The starting design is a 68-residue minibinder whose two helices lie along a domain-sized stretch of phage major tail protein 2 from Clostridia. All structures and binding outcomes here come from computation, with nothing measured.

Target sequence: MALKTDYKADVFEGNRKYQISTDAQGKSEIVDVTTYSQEGDLFKPEDINAITTEINRMTREVELTLLAANWSSTAPYAQTVSVPGLKETDKVQMMSAIKSTTAVATANTWDKMGALVKAGIAGDGEATFYCPKKKPTSDFNIKLVGVSENE

Starting binder: NFYDMSSEIDELKAQLHQGLTVLRRQLERDPHEHSEEINAQIEKIEELLEKLDELEELLDRSGFRSLQ

The predicted pose of the binder on its target:
């Protein structure tokens, strides 16, 4: 996503100037009466919405299981997993799925098997993982972060 | 390919801080009733900065980094 980078500032001489007027009910209005030689750019709701959309994508996690039985037969060992919503243009990061509540034996397995994965490729609705040297011998989970929302 | 998100997070933080600067100048320009709308936008940007900090903590704690 290309975001605006050239916001211009207000340009005026001296200080900002305001006019205060009071209505018949005793309520006051403050009006900016500064003489500007340049009125600066606005930061608009659509700018906020564009950034929010990208942050929401960047924070979306998907937990996946890589199966010992599904690796290709020769190195580099490959496995493709369905990932609903993933786009080949998504900038995703692979992370551990281990949590503080994960049993120690499971955490040790996931850590050892996950360390064998050295590369991945995002495609539309699927991701392919590569182990260049050793084929994982156990099932294990990983997380992908930055997956587009399934529509 | 999988990415390291740190540079994208830094860029988004920079744009959000620029947005805060612009909105605070707008508030100075019109301190009147528009202040509620501008303050709501400022609060949203601060919320987004907080979400980016949380994402950085998640990425730092998880043990696996992006793979290429």
């Amino acid at each position: 996503m290309a975001l605006k980078t050239d916001y211009k500032a207000d340009v005026f001489e001296g200080n900002r100037k305001y006019q205060i007027s009071t209505d018949a009910q005793g309520k006051s209005e403050i009006v900016d009466v500064t003489t500007y030689s340049q009125e600066g750019d606005l930061f608009k709701p659509e700018d906020i919405n564009a950034i929010t959309t990208e942050i929401n994508r960047m924070t979306r996690e998907v937990e996946l299981t890589l199966l010992a039985a599904n690796w290709s037969s020769t190195a580099p060992y490959a496995q493709t997993v369905s990932v609903p919503g993933l786009k080949e243009t998504d900038k995703v990061q692979m992370m551990s799925a281990i949590k503080s509540t994960t049993a120690v034996a499971t955490a040790n397995t996931w850590d050892k098997m996950g360390a064998l994965v050295k590369a991945g490729i995002a495609g539309d609705g699927e991701a392919t993982f590569y182990c260049p040297k050793k084929k994982p011998t156990s099932d294990f989970n990983i997380k992908l972060v930055g997956v587009s929302e399934n529509e | 390919n999988f990415y390291d998100m740190s540079s994208e997070i830094d860029e988004l933080k920079a744009q959000l801080h620029q947005g805060l600067t612009v909105l605070r100048r707008q508030l100075e320009r019109d301190p009147h009733e528009h202040s509620e709308e501008i303050n709501a936008q400022i609060e949203k940007i601060e919320e987004l900065l907080e979400k980016l900090d949380e994402l950085e903590e998640l990425l730092d704690r998880s043990g696996f980094r992006s793979l290429q």

Both binder helices rest against the target helix that carries I51, I55 and M58. Binder F2, in the N-terminal loop, sits among the target's V92, M94, F129 and L144, while the far end of helix 1 meets a polar region around target R16. Each variant is compared with the reference, the best design so far, which is initially the starting design.

## Variant 1: F64Y

Problem: Binder F64, in the C-terminal loop, grazes target S96 and D111. What does F64Y do by adding a hydroxyl?

Solution: The substitution is predicted to be harmless, and the reference stands. Y64 rests on target M95, S96 and G114, but binder F2 loses target M94, which may offset any gain.

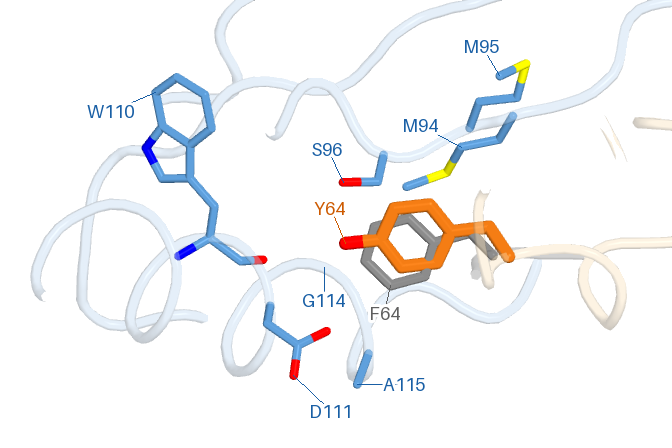
F64Y near target M95, S96 and G114, with the old side chain gray, the new one orange and target residues blue. These views use one predicted model apiece and draw its polar contacts as dashes; a bond that most other predictions lack is treated as absent in the text.

## Variant 2: F2L

Problem: Binder F2 nestles against target V92, M94, G120, F129 and L144. How does the smaller side chain of F2L fare?

Solution: Predicted binding is about the same, so F2 stays. Leucine contacts target M94, A119 and G120 and forms a backbone hydrogen bond with G120, perhaps compensating for the missing ring.

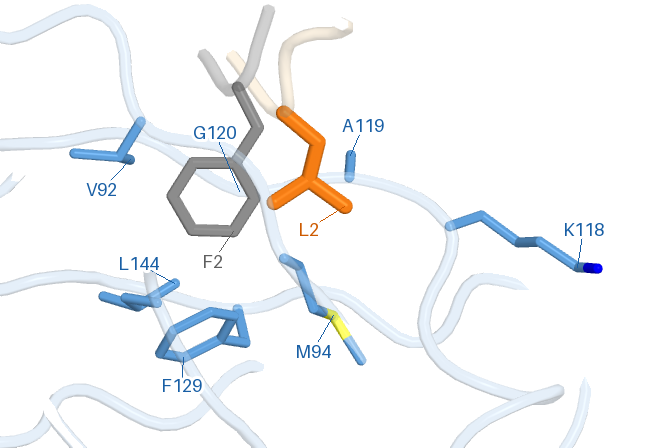
F2L with target V92, M94, G120, F129 and L144.

## Variant 3: Q26I

Problem: In helix 1, binder Q26 leans on target L42 and hydrogen-bonds to the backbone of F43. What follows from the nonpolar substitution Q26I?

Solution: Predicted affinity decreases, and Q26 is kept. Isoleucine only brushes target L42 and cannot supply the side-chain hydrogen bond, a likely cause. Binder E28 also loses its salt bridge to target R16.

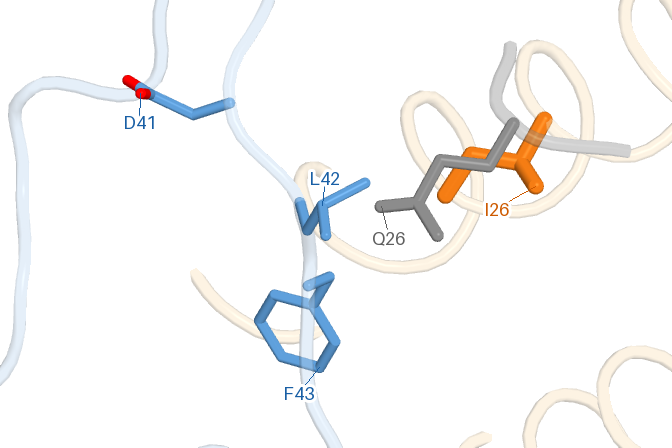
Q26I beside target D41, L42 and F43.

## Variant 4: G19K

Problem: Binder G19, midway along helix 1, makes faint contact with target F43. What happens when G19K puts a long side chain there?

Solution: Predicted binding is weaker, so glycine stays. Lysine hydrogen-bonds to target Y7 and touches F43 and I51, but binder Q18 and V22 lose their packing on Y7. The added bulk probably displaces its neighbours.

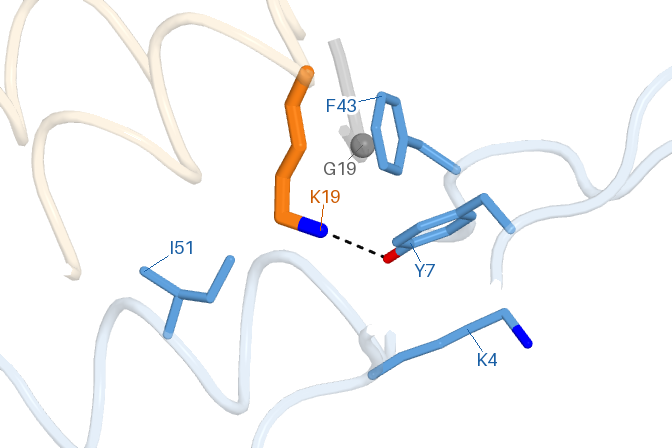
G19K among target K4, Y7, F43 and I51.

## Variant 5: F64M

Problem: Binder F64 is only lightly in touch with target S96 and D111. What comes of F64M, which trades the ring for a flexible chain?

Solution: Predicted affinity holds steady, as does the reference. Methionine settles against target M94 and M95, suggesting that this loop position accepts different large side chains.

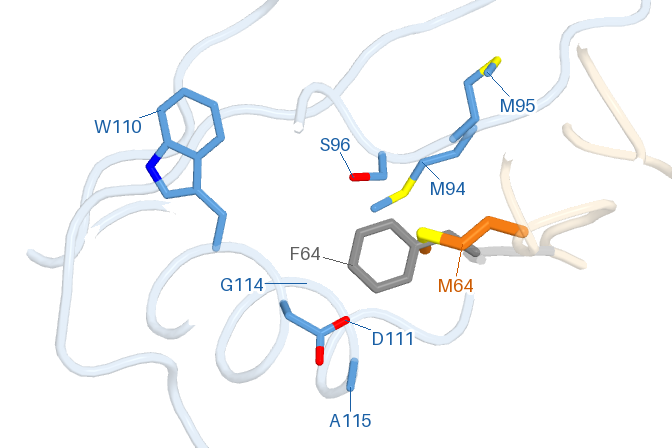
F64M near target M94, M95 and S96.

## Variant 6: E28V

Problem: Binder E28, late in helix 1, lies against target R16 in a salt bridge, and its backbone hydrogen-bonds to target Y18. What is the effect of removing its charge with E28V?

Solution: The change is predicted to be harmless and is not adopted. Valine retains the packing on target R16 and the bond to Y18, so the salt bridge seems to contribute little.

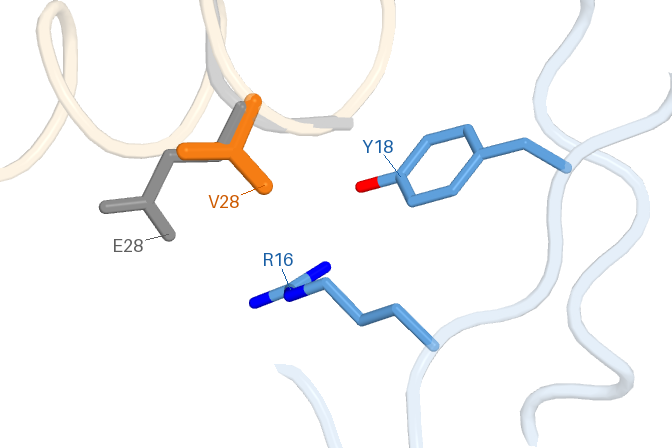
E28V with target R16 and Y18.

## Variant 7: M5L

Problem: Binder M5 begins helix 1, touching target M58, V92 and V145, with a backbone hydrogen bond to Q93. How does the branched side chain of M5L compare?

Solution: M5L is predicted to boost binding and joins the reference. Leucine keeps target M58, V145 and the bond to Q93, and now packs against K91 and Q93 in place of V92. Equally nonpolar but less flexible, it may settle here at lower cost.

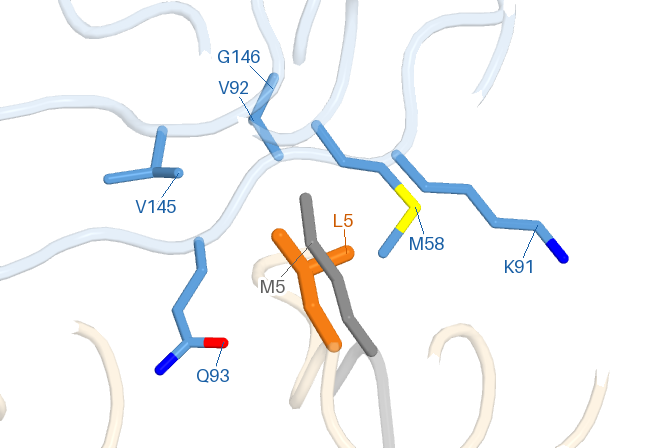
M5L among target M58, K91, V92, Q93 and V145.

## Variant 8: Q15I

Problem: Binder Q15, in helix 1, rests on target L3. What does the nonpolar side chain of Q15I do there?

Solution: Predicted affinity increases, and Q15I is carried forward. Isoleucine touches target L3, T5 and I51, while binder Q18 gains a hydrogen bond to the backbone of target Y7. A nonpolar group probably suits this gap between the target's N-terminal loop and its helix.

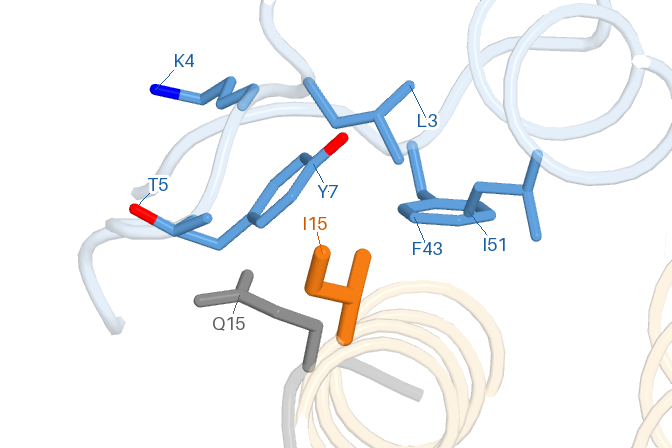
Q15I with target L3, T5 and I51.

## Variant 9: I45F/L67M

Problem: Binder I45, in helix 2, packs against target F43 and I48, while L67, in the tail, skims target V117 and K118. How does I45F/L67M fare?

Solution: Predicted binding is much weaker, and neither substitution is kept. F45 has the same partners as isoleucine, and M67 has no lasting contact. Binder L16, Q18 and V22 lose packing on target I51, Y7 and L42, respectively. The ring may wedge helix 1 out of place, but neither substitution is tried alone.

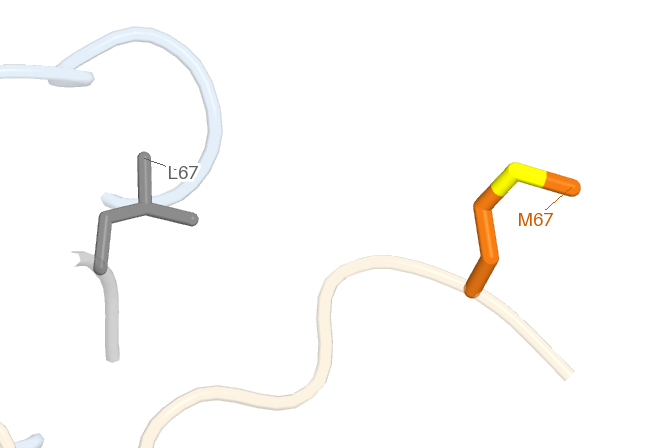
L67M, with the old binder overlaid on the new pose and no target residue near enough to draw.

## Variant 10: G19Y/E28Y

Problem: Binder G19 sits just within reach of target F43, and binder E28 engages target R16 and Y18. What does G19Y/E28Y do to helix 1's fit?

Solution: The pair is predicted to be very harmful and is discarded. The binder's placement becomes too uncertain to assign contacts. Crowding at position 19 would agree with G19K, though E28Y may also contribute.

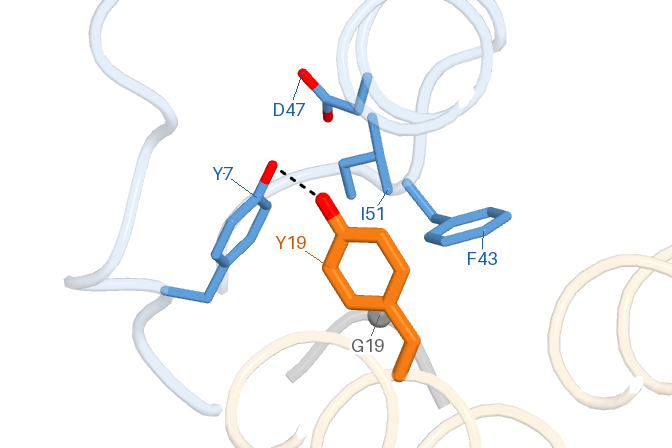
G19Y with target Y7, F43, D47 and I51.

## Variant 11: F64Y

Problem: In the current reference, binder F64 contacts target M94, M95, S96, D111, G114 and I142. What does F64Y do in this setting?

Solution: Predicted binding is essentially unchanged, and F64 remains. Tyrosine again lies on target M95, S96 and G114, and binder S62 loses target M95. The hydroxyl appears to offer nothing useful.

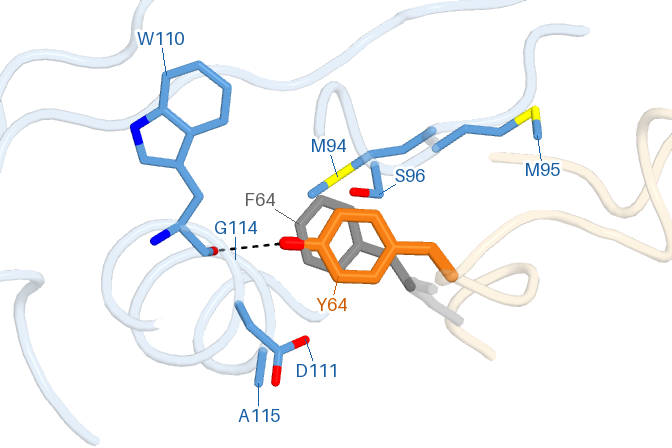
F64Y beside target M94, M95, S96, D111 and G114.

## Variant 12: N1S

Problem: The binder's first residue, N1, forms a backbone-to-backbone hydrogen bond with target G120. What results from shortening its side chain with N1S?

Solution: N1S is predicted to be harmless, leaving the reference as it is. Serine makes the same bond, which plausibly depends little on the side chain.

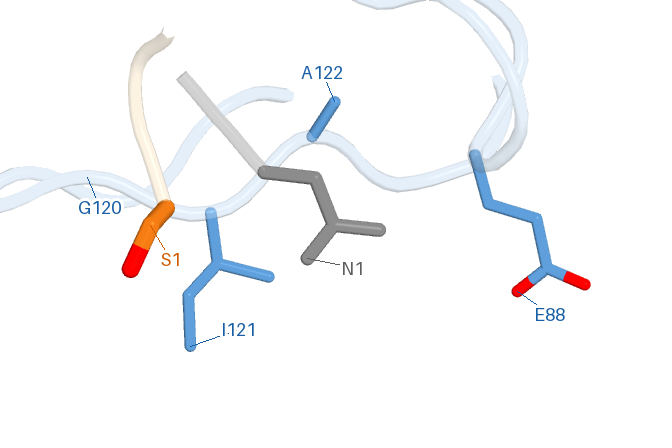
N1S near target G120, I121 and A122.

## Variant 13: K51R/S66F

Problem: Neither binder K51, in helix 2, nor S66, in the tail, touches the target consistently. What does K51R/S66F change?

Solution: Predicted binding is stronger, and both substitutions enter the reference. R51 lies along target I55 and hydrogen-bonds to N56, while F66 covers target M94, V117, K118 and A119. Binder F64 gains a backbone hydrogen bond with target M94, although binder L5 loses target M58 and V145. Arginine's polar reach and the ring's nonpolar surface could each help, and their shares cannot be separated.

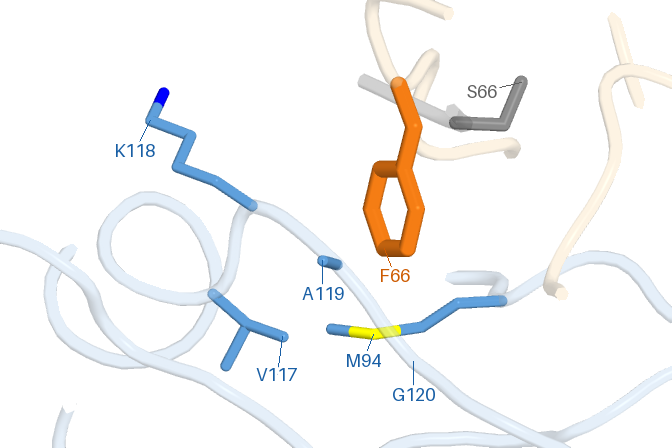
S66F with target M94, V117, K118 and A119, the old binder overlaid on the new pose.

## Variant 14: D4G/R65K

Problem: Binder D4, just before helix 1, grazes target Q93, and R65, in the tail, has no regular partner. What is the outcome of D4G/R65K?

Solution: Predicted affinity hardly moves, so both are set aside. G4 only brushes target K91, as K65 does V117 and K118. Binder Y3 loses its contacts with target K91 and V92, while binder L5 regains target M58, shifts that may cancel.

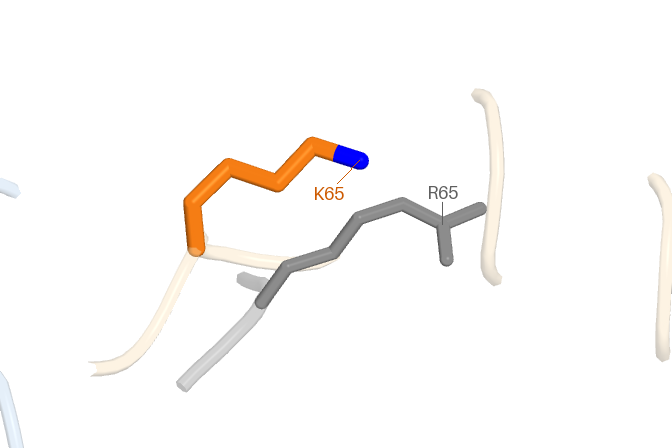
R65K, with no target residue close enough to be shown.

## Variant 15: F2W

Problem: Binder F2 now touches target V92, M94, G120, I121, F129 and L144, with a backbone hydrogen bond to G120. How does the larger ring of F2W fare?

Solution: F2W is predicted to diminish binding and is dropped. Tryptophan keeps much of the pocket but loses target M94, I121 and the bond to G120. Since leucine was tolerated earlier, the site probably has an upper size limit.

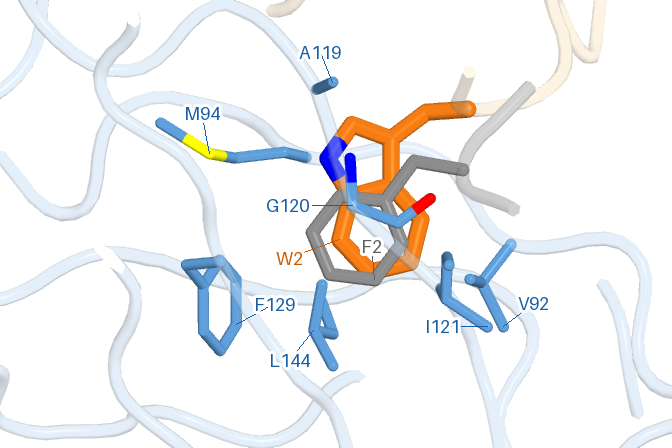
F2W among target V92, M94, G120, F129 and L144.

## Variant 16: L5D

Problem: Binder L5 packs against target K91 and Q93, and its backbone bonds to Q93. What does L5D do by placing an acid near that lysine?

Solution: The substitution is predicted to be harmful, so L5 stays. Aspartate scarcely reaches target K91, and binder F2 loses target V92, M94 and its bond to G120. A short, charged group apparently cannot replace the nonpolar packing that steadies this end.

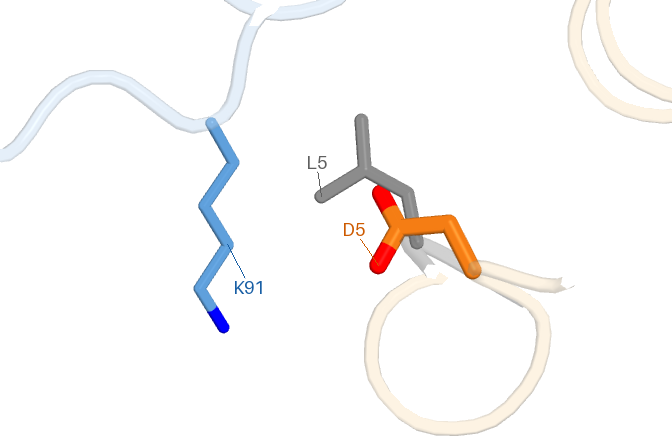
L5D beside target K91.

## Variant 17: G19W

Problem: Binder G19 still just reaches target F43. What happens when G19W supplies a broad aromatic surface?

Solution: Predicted affinity decreases sharply, and glycine is retained. Tryptophan touches target Y7, F43, D47, I48 and I51, but binder I15 loses target I51, and binder Q18 loses its hydrogen bond to target T5. As with lysine, new contacts seem to come at the expense of the helix's close fit.

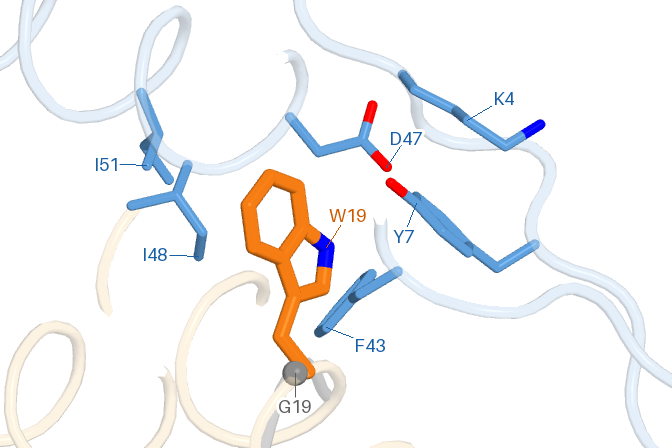
G19W among target Y7, F43, D47, I48 and I51.

## Variant 18: Q41M

Problem: Binder Q41, early in helix 2, rests on target P45 and I48. What effect does the less polar Q41M have?

Solution: It is predicted to be harmless and is not carried forward. Methionine keeps both partners and adds target K44, so a chain of similar length seems to serve equally well.

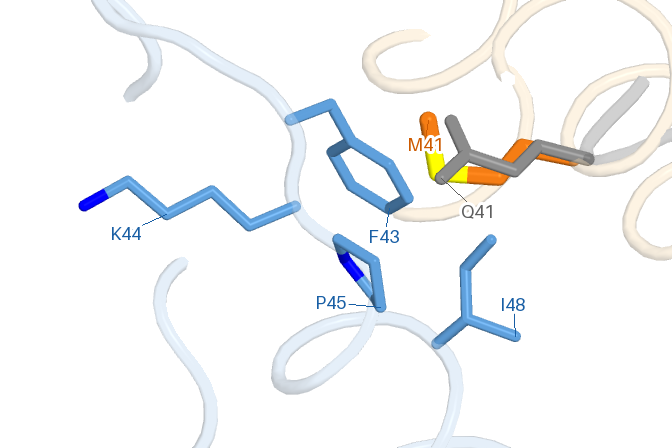
Q41M with target K44, P45 and I48.

## Variant 19: L58R

Problem: Binder L58, late in helix 2, packs against target M95. What follows when L58R introduces a positive charge?

Solution: Predicted binding stays about level, and L58 remains. Arginine gives up target M95 for a salt bridge with target E61, apparently an even trade.

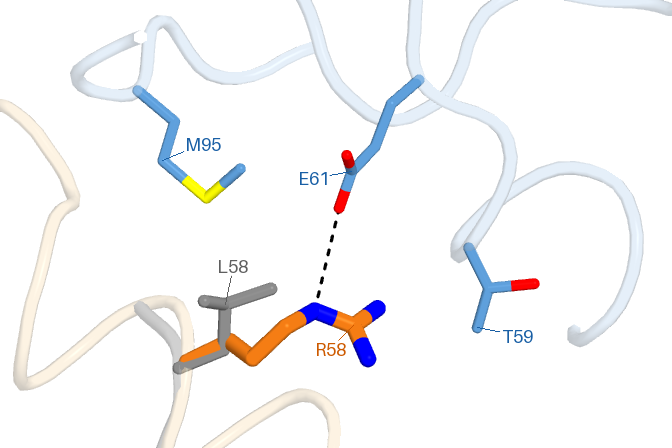
L58R near target T59, E61 and M95.

## The final design and what the target wants

The best design carries M5L/Q15I/K51R/S66F. Its predicted binding is much stronger than that of the starting design, and its interface is modelled with confidence.

Final binder: NFYDLSSEIDELKAILHQGLTVLRRQLERDPHEHSEEINAQIEKIEELLERLDELEELLDRSGFRFLQ

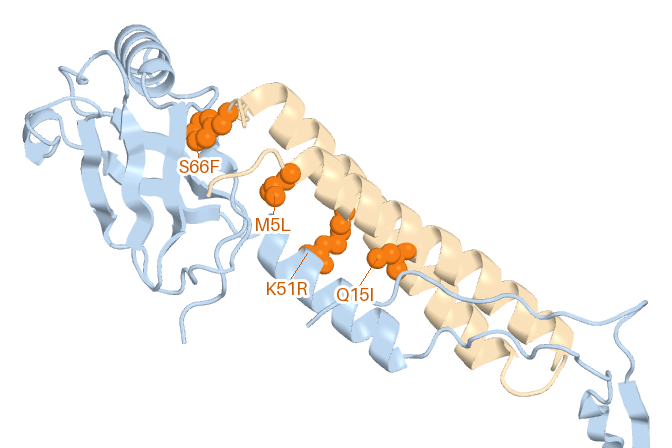
The final complex, with the target pale blue, the binder pale orange and side chains that differ from the start as orange spheres.

The predictions favor nonpolar side chains of moderate size along helix 1: leucine at binder position 5, beside target K91 and Q93, and isoleucine at 15, between target L3 and I51. Position 2 accepts phenylalanine or leucine near target M94. Binder L12, L16, V22, L23, I45, L48, L52 and L55 line the nonpolar surface from target F43 to M58, though most are never varied.

Among polar contacts, the predictions favor keeping binder Q26 for its bond to the backbone of target F43. They also favor, as a pair, R51 beside target N56 and F66 over target M94 and V117. Binder positions 1, 28, 41, 58 and 64 tolerate the single substitutions tried.

Binder position 19 is predicted to do best as glycine, since every larger residue tried there accompanies a loss. The predictions also argue against tryptophan at 2, aspartate at 5, isoleucine at 26 and the pair I45F/L67M. Added contacts appear to help only when the rest of the binder can still lie close to the target.